The target is a HEPN domain-containing protein from a Candidatus Bathyarchaeota archaeon.

Target sequence: MNNYGKARDRLKMSVEDFRRGITRYLEGDYSDAVFRIQLSVEDACKSILSFLGIEFEKTHFPSVIIGKIISDKKMLKKLGLNKEQIKYLTLIISYASSLESQGSMPRYGWETEDRIIMPSEVYTANVARELLRSAIESLKNVIRFFNEFKGLSEDLSEVVEQLKKVVEDASGKIE

Starting binder sequence: MKTKEENARELEIAARGLVKRYKLLRDKGLTRQDTIDIYENAVEAFTDGEGLDEKVAAFKKRLN

A model of the two together, with the target as the first chain:
Amino acid sequence: MNNYGKARDRLKMSVEDFRRGITRYLEGDYSDAVFRIQLSVEDACKSILSFLGIEFEKTHFPSVIIGKIISDKKMLKKLGLNKEQIKYLTLIISYASSLESQGSMPRYGWETEDRIIMPSEVYTANVARELLRSAIESLKNVIRFFNEFKGLSEDLSEVVEQLKKVVEDASGKIE
Amino acid sequence: MKTKEENARELEIAARGLVKRYKLLRDKGLTRQDTIDIYENAVEAFTDGEGLDEKVAAFKKRLN
Repeated sequence: MNNYGKARDRLKMSVEDFRRGITRYLEGDYSDAVFRIQLSVEDACKSILSFLGIEFEKTHFPSVIIGKIISDKKMLKKLGLNKEQIKYLTLIISYASSLESQGSMPRYGWETEDRIIMPSEVYTANVARELLRSAIESLKNVIRFFNEFKGLSEDLSEVVEQLKKVVEDASGKIE
Repeated sequence: MKTKEENARELEIAARGLVKRYKLLRDKGLTRQDTIDIYENAVEAFTDGEGLDEKVAAFKKRLN
């Protein structure tokens, strides 16, 4: 059963996390910026799953669930996705996987036998900018995905427009 | 409007990205076969199956 209320709320979380990520990036806090945009794409993918009526366990890898769906012809037929929607989902998860593959590094770093590699050692301005570009591309395709549906609820449609505005604004700021 | 070939190229680039990133996640991500199936299903939708076997074979070859 589709859950448009949860889809809307997840997408709202995505918008807020994205705003926070952009703010941190502009302040020079690159590891926190990456953590926030990682959460943003995660929440956007969870919004899609809720919209499609897919129940899922708690995960930091919702793009894997989307990937399993679009790899399964039976599930694609069941959901009735058109070619554009399938393309947008593929693009969404490809770009989102750049953020998901960072794992816990942006927040907790990585513990070796002898030391903890700090997030700030990994996430320089250039690294953060490239990951932010990937998040932007993922979120652009999230917007396109939702816009392929007729009769999107007004509430969800308003959040899709909010996402579009923050993504477009960020694109101009990070280059 | 993007052509069938432009869409297939975009999908190939996206699917290769999935392979690269989930290789780093090992057993937590999509498998190589999952990404091949994603590529095949998405490209089939845009090409109505035209030249699909050749495109899939080429994609598999580039993964090696």

All structures and outcomes here come from computational predictions assessed at the binding interface, and none is measured.

## Candidate 1

Problem: Does the binder variant E10T+I38L+N41G retain, exceed, or fall short of the predicted binding of the baseline, our starting design?

Solution: It falls far short. In the binder's second helix, N41 hydrogen-bonds to the backbone of target I70 and S71, and glycine makes no lasting contact there. L38 trades target S71 and T90 for I93, while T10, in the first helix, still touches target L91. The pose shifts, perhaps because the second helix loses its hold.

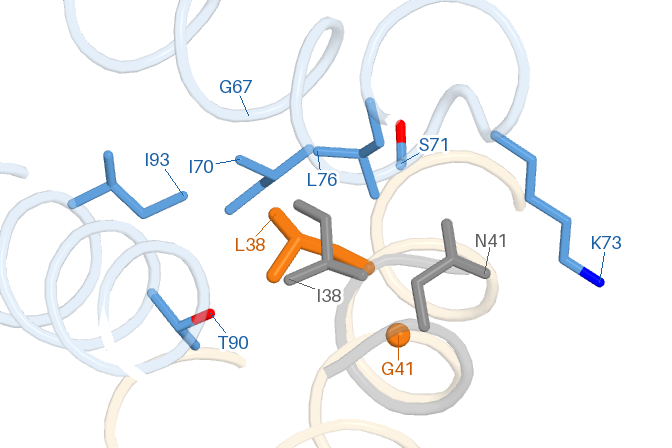
I38L and N41G near target I70, S71 and K73, with old side chains gray, new ones orange and target residues blue. Here and below, any dashes link polar atoms that lie close in one sampled model; a bond that most other predictions lack is treated as absent in the text.

## Candidate 2

Problem: Does predicted binding rise after Y22L+I38Q+A45F?

Solution: No, it falls sharply. Y22, in the first helix, hydrogen-bonds to target S63 and E100; leucine has no hydroxyl and drops out of the interface. Q38 gains a hydrogen bond to the backbone of target G67 but loses T90. F45 extends its reach from target K83 to I86 and K87. Any of the three could be costly.

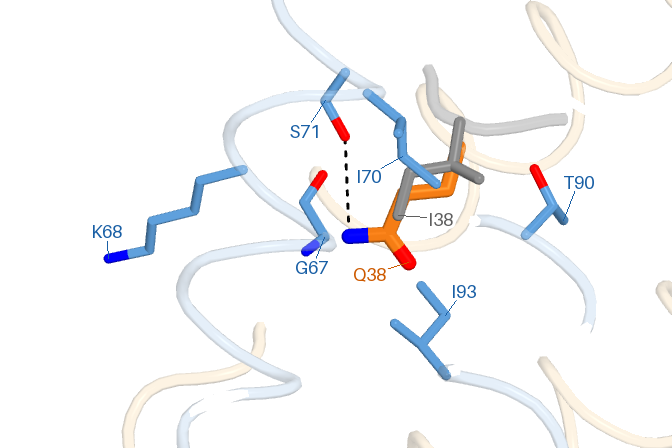
I38Q beside target G67, I70, S71 and T90.

## Candidate 3

Problem: Is A14Y+D34E+E44W a predicted gain-of-affinity combination?

Solution: No, it reduces predicted affinity. A14 makes a backbone hydrogen bond with target S94, whereas the much larger tyrosine lies against target K87, T90 and L91, bonding to the backbone of K87. E34 preserves the salt bridge to target K68, but W44 cannot replace the one to K73. Added bulk or lost charge may be responsible.

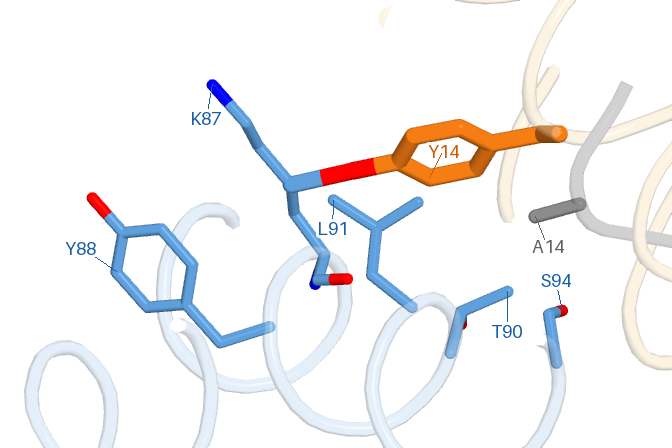
A14Y near target K87, T90, L91 and S94.

## Candidate 4

Problem: Does F46K retain, exceed, or fall short of the baseline's predicted binding?

Solution: It falls well short. At the end of the second helix, the F46 ring rests against target K83, E84 and K87. Lysine keeps only K87 and brings a positive charge close to it. Repulsion and the loss of a broad nonpolar surface probably both contribute.

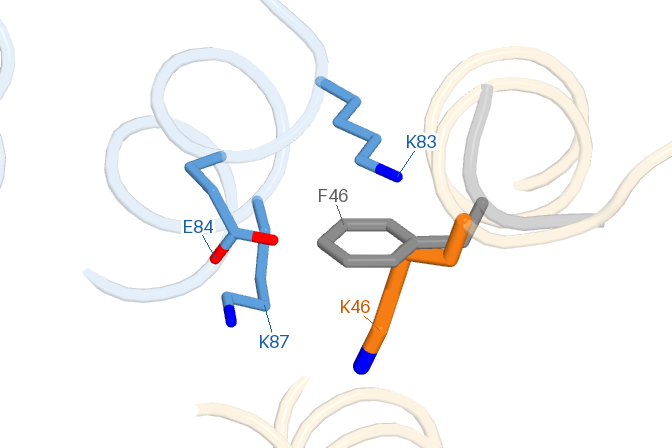
F46K beside target K83, E84 and K87.

## Candidate 5

Problem: Does predicted binding rise after L30F+E44D+A45G?

Solution: No, it falls steeply, and the binder cannot be placed reliably. In the baseline, loop residue L30 touches target V64, G67 and K68, E44 pairs with target K73, and A45 meets target K83. A bulkier loop, a shorter acid and a helix-weakening glycine are all suspects, but there are no trustworthy new contacts to judge by.

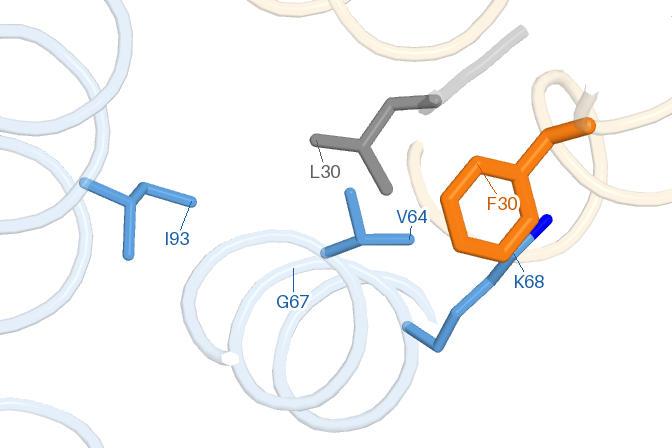
L30F laid onto the earlier design's pose, near target V64, G67 and K68.

## Candidate 6

Problem: Is L11Q a predicted gain-of-affinity mutation?

Solution: Yes, predicted affinity improves, and L11Q joins the baseline. L11, in the first helix, touches target K87 and T90, while glutamine has no persistent partner. Binder I13 now meets target L91 and Y95, and K20 meets target S97, although L18 loosens from target I93 and S94. Since the gain comes without a direct contact, we might infer that the helix settles into a better position.

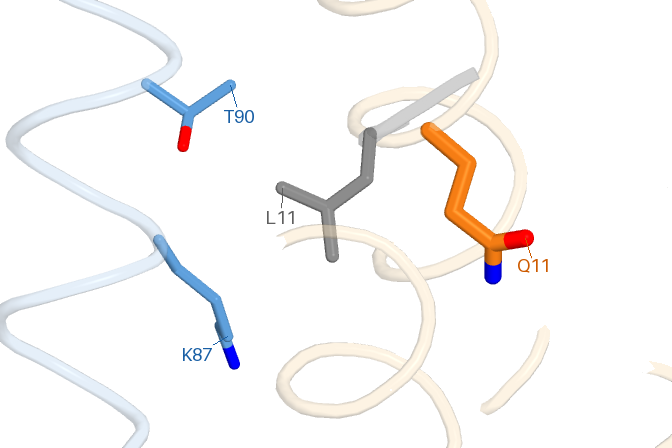
L11Q near target K87 and T90.

## Candidate 7

Problem: Does I13M+N41V+F46Q retain, exceed, or fall short of the new baseline's predicted binding?

Solution: It falls far short. M13 keeps target Y95 but loses L91, and Q46 keeps target K87 but also loses L91. V41 touches target I70 without asparagine's hydrogen bonds or its reach to K73. Uncovering the hydrophobic L91 from both helices is one plausible cost.

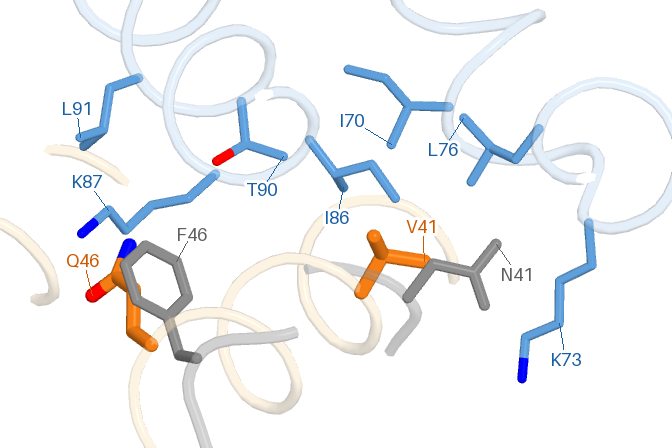
N41V and F46Q near target I70, K73, K87 and L91.

## Candidate 8

Problem: Does predicted binding rise after I38A+A42H+F46E?

Solution: No, it drops markedly. All three mutations lie in the second helix. The smaller A38 loses target G67, and the larger H42 touches target K87 as well as T90. E46 only grazes K87 and leaves target L91. An acid near a lysine looks attractive, but no salt bridge forms from this position to offset the missing ring.

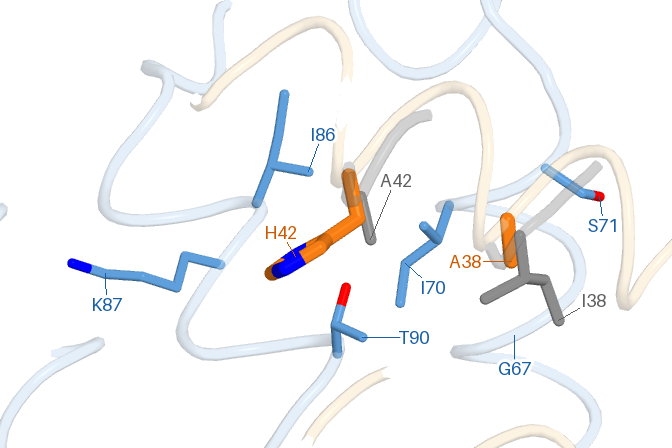
I38A and A42H near target G67, I70, K87 and T90.

## Candidate 9

Problem: Is L18W+K20Y+L25K a predicted gain-of-affinity combination?

Solution: No, it greatly reduces predicted affinity. Along the first helix, W18 engages target I93 and hydrogen-bonds to S94, where leucine only brushes the surface. However, Y20 gives up lysine's contact with target S97 and hydrogen bond to S98, and K25 loses touch with target E100. Those losses may dominate, or tryptophan may be too large.

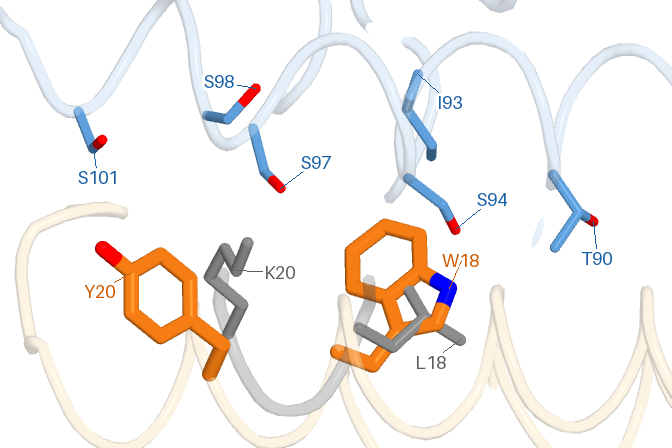
L18W and K20Y near target I93, S94, S97 and S98.

## Candidate 10

Problem: Does G29Y+N41M+F46I retain, exceed, or fall short of the baseline's predicted binding?

Solution: It falls far short, with no dependable binding position. Baseline G29 makes a backbone hydrogen bond with target K68, possibly using a loop shape that tyrosine resists. Methionine lacks the amide that N41 offers to target I70 and S71, and isoleucine lacks the ring that F46 lays on target K87 and L91. These effects cannot be separated.

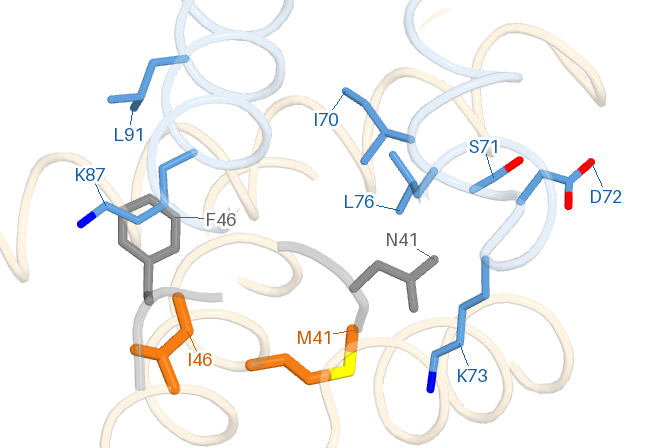
N41M and F46I laid onto the earlier design's pose, near target I70, S71, K87 and L91.

## Candidate 11

Problem: Does predicted binding rise after L24F?

Solution: No, it stays about flat, so L24 remains. Late in the first helix, leucine touches target S101, and phenylalanine adds target F61 and E100. Meanwhile binder K20 loses target S97 and S98. The ring seems to fit, with its gains offset nearby.

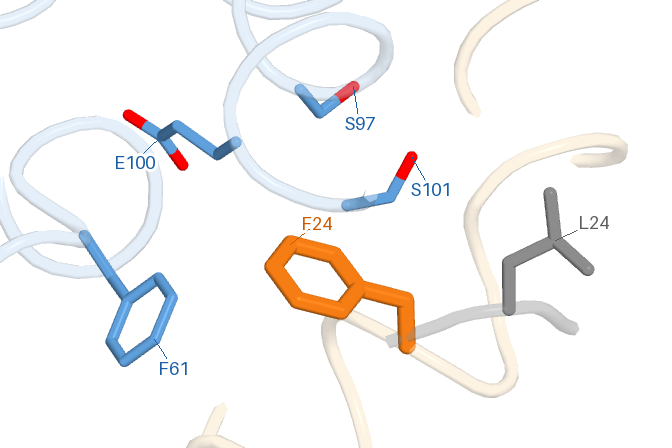
L24F beside target F61, E100 and S101.

## Candidate 12

Problem: Is E10F+I13W+D48Y a predicted gain-of-affinity combination?

Solution: No, predicted affinity is essentially unchanged, and the baseline stands. F10 keeps target L91 and adds K87 but forfeits a salt bridge to R144. W13 only skims target L91 and Y95, which isoleucine contacts more firmly. Loop residue Y48 turns a salt bridge with target K83 into a hydrogen bond. These sites may be tolerant, or the effects may cancel.

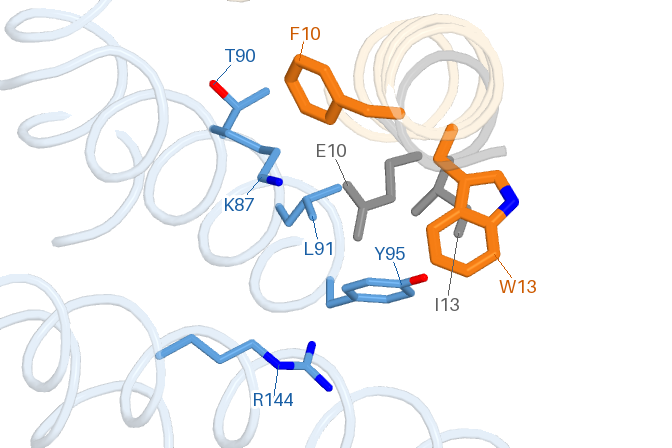
E10F and I13W near target K87, L91, Y95 and R144.

## Candidate 13

Problem: Does D37Q retain, exceed, or fall short of the baseline's predicted binding?

Solution: It roughly retains it, and D37 stays. Both side chains touch target S71 from the second helix, and no other contact changes. With a neutral serine as its partner, this position appears not to need a negative charge.

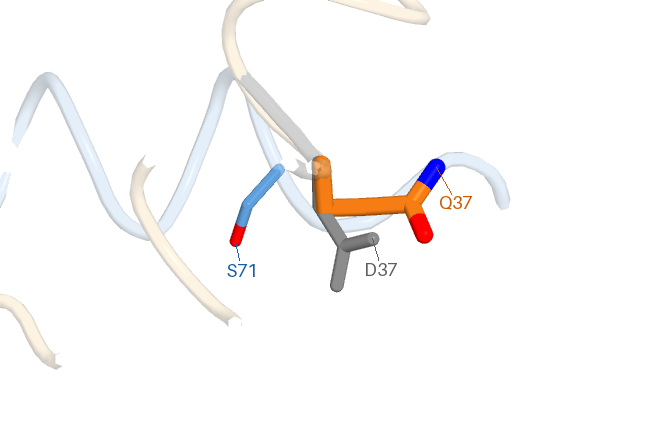
D37Q beside target S71.

## Candidate 14

Problem: Does predicted binding rise after F46H?

Solution: No, it falls. Histidine keeps target K87, touches K83 and hydrogen-bonds to its backbone, but loses L91. Binder E10 and I13 also leave L91. A smaller, more polar ring probably suits this partly hydrophobic surface less well, despite the new bond.

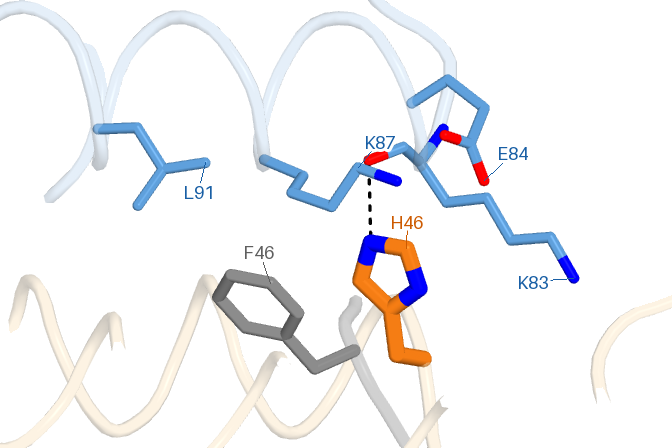
F46H near target K83, K87 and L91.

## Candidate 15

Problem: Is A42P a predicted gain-of-affinity mutation?

Solution: No, predicted affinity drops sharply, and no reliable complex emerges. A42 sits within the second helix, against target T90. Proline lacks the backbone NH that a helix needs, so it probably distorts the segment carrying binder I38, N41 and F46.

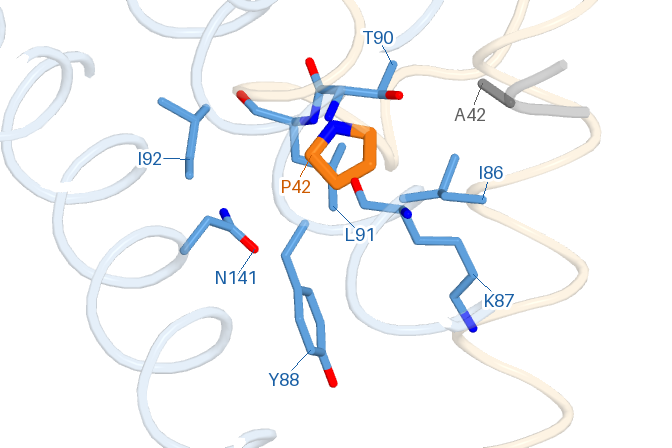
A42P laid onto the earlier design's pose, near target I86, K87 and T90.

## Candidate 16

Problem: Does I38Y retain, exceed, or fall short of the baseline's predicted binding?

Solution: It falls far short. Tyrosine touches target G67, I70 and S71 just as isoleucine does, so these contacts do not explain the loss. In the first helix, binder K20 loses target S97 and S98, and R21 loses its hydrogen bond to the backbone of target I93. The larger ring may disturb how the helices sit together.

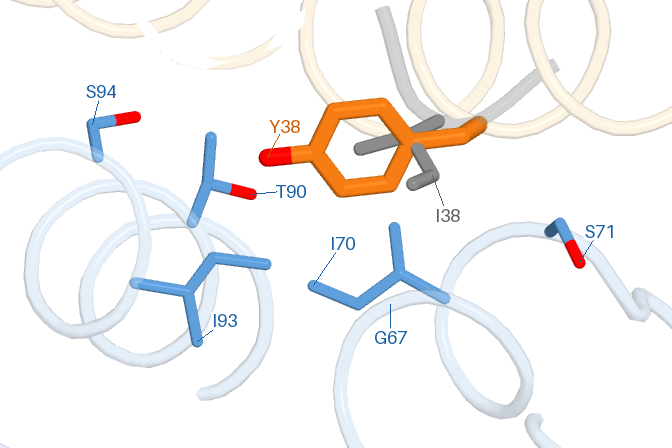
I38Y beside target G67, I70 and S71.

## Candidate 17

Problem: Does predicted binding rise after K2T+E44N+A45H?

Solution: No, it falls a long way. Near the N-terminus, K2 has only a faint contact with target Y88 for threonine to lose. Neutral N44 gives up the salt bridge to target K73. H45 touches target K83 and I86 as alanine does, but neighboring binder F46 loses target L91, which may indicate crowding.

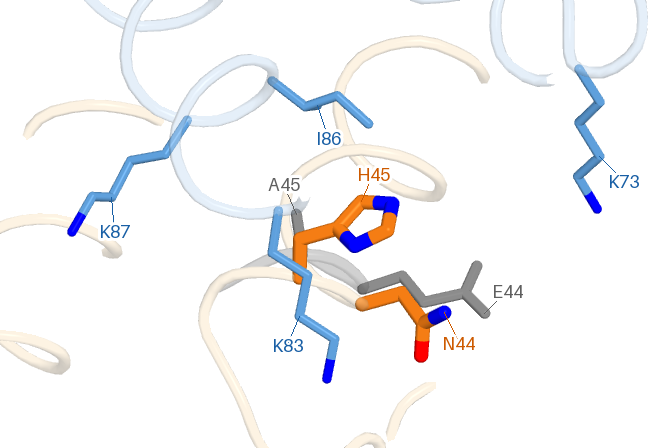
A45H and E44N near target K73, K83 and I86.

## Candidate 18

Problem: Is R21L+L25R+N41Q a predicted gain-of-affinity combination?

Solution: Yes, predicted affinity improves, and all three mutations enter the baseline. L21 gives up arginine's hydrogen bonds and its salt bridge to target E100 but keeps the contact with target I93, which binder L18 now joins. One helical turn along, R25 takes over the E100 salt bridge and lies against target F61 and V64. This arrangement plausibly matches each side chain to its surroundings, although no mutation can be credited alone.

Q41 touches target I70, S71 and K73 without asparagine's backbone hydrogen bonds, and binder E44 loses its salt bridge to K73. Those interactions therefore seem dispensable in this setting.

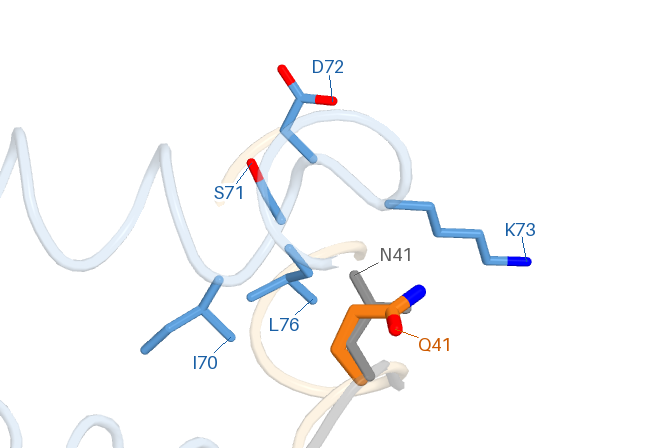
N41Q beside target I70, S71 and K73.

## Candidate 19

Problem: Does L21N retain, exceed, or fall short of the updated baseline's predicted binding?

Solution: It falls short. Asparagine touches target S97 in place of I93, and binder L18 loses I93 too. Leucine and the long stem of arginine both reach that hydrophobic residue, so the short, polar amide probably costs the binder useful nonpolar contact.

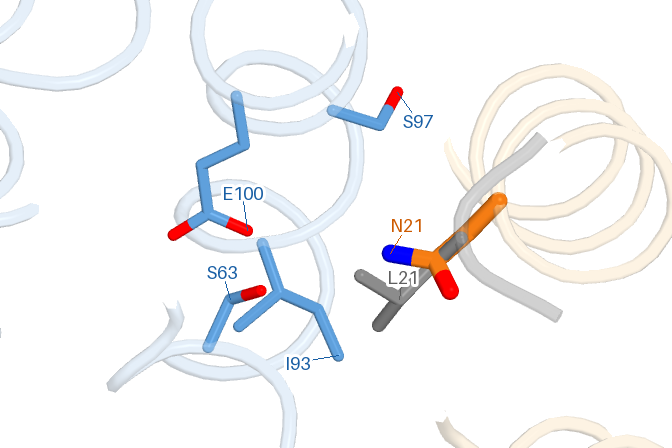
L21N near target I93 and S97.

## What the target wants

The best design is candidate 18, which carries L11Q+R21L+L25R+N41Q. Its predicted binding is far better than that of the starting design, and its interface is modelled with confidence.

Final binder sequence: MKTKEENAREQEIAARGLVKLYKLRRDKGLTRQDTIDIYEQAVEAFTDGEGLDEKVAAFKKRLN

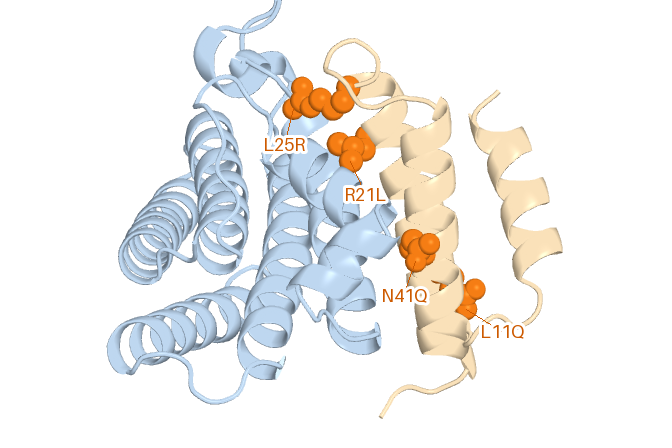
The final complex, with the target pale blue, the binder pale orange and side chains that differ from the start as orange spheres.

Along the binder's first helix, the predictions favor nonpolar side chains over the target's hydrophobic residues: I13 against L91 and Y95, and L18 and L21 against I93. Small A14 and G17 make backbone hydrogen bonds with target S94 and S97. Position 11 does better with glutamine than leucine, even without a direct contact. R25 pairs with target E100 and covers F61 and V64, though its support comes only from a combination, as does that for Q41.

Along the second helix, the predictions favor compact, hydrophobic I38 against target G67, I70 and S71, an amide at 41 beside I70, S71 and K73, and F46 across K87 and L91. The alanines at 42 and 45, facing target T90 and I86, are safest left small, though larger residues there appear only in combinations, apart from proline. Binder positions 24 and 37 tolerate the alternatives tried.

The clearest things to avoid are lysine or histidine at 46, tyrosine at 38, proline at 42 and asparagine at 21. Overall, the predictions favor intact helices and well-fitted nonpolar contacts over extra bulk or an additional hydrogen bond.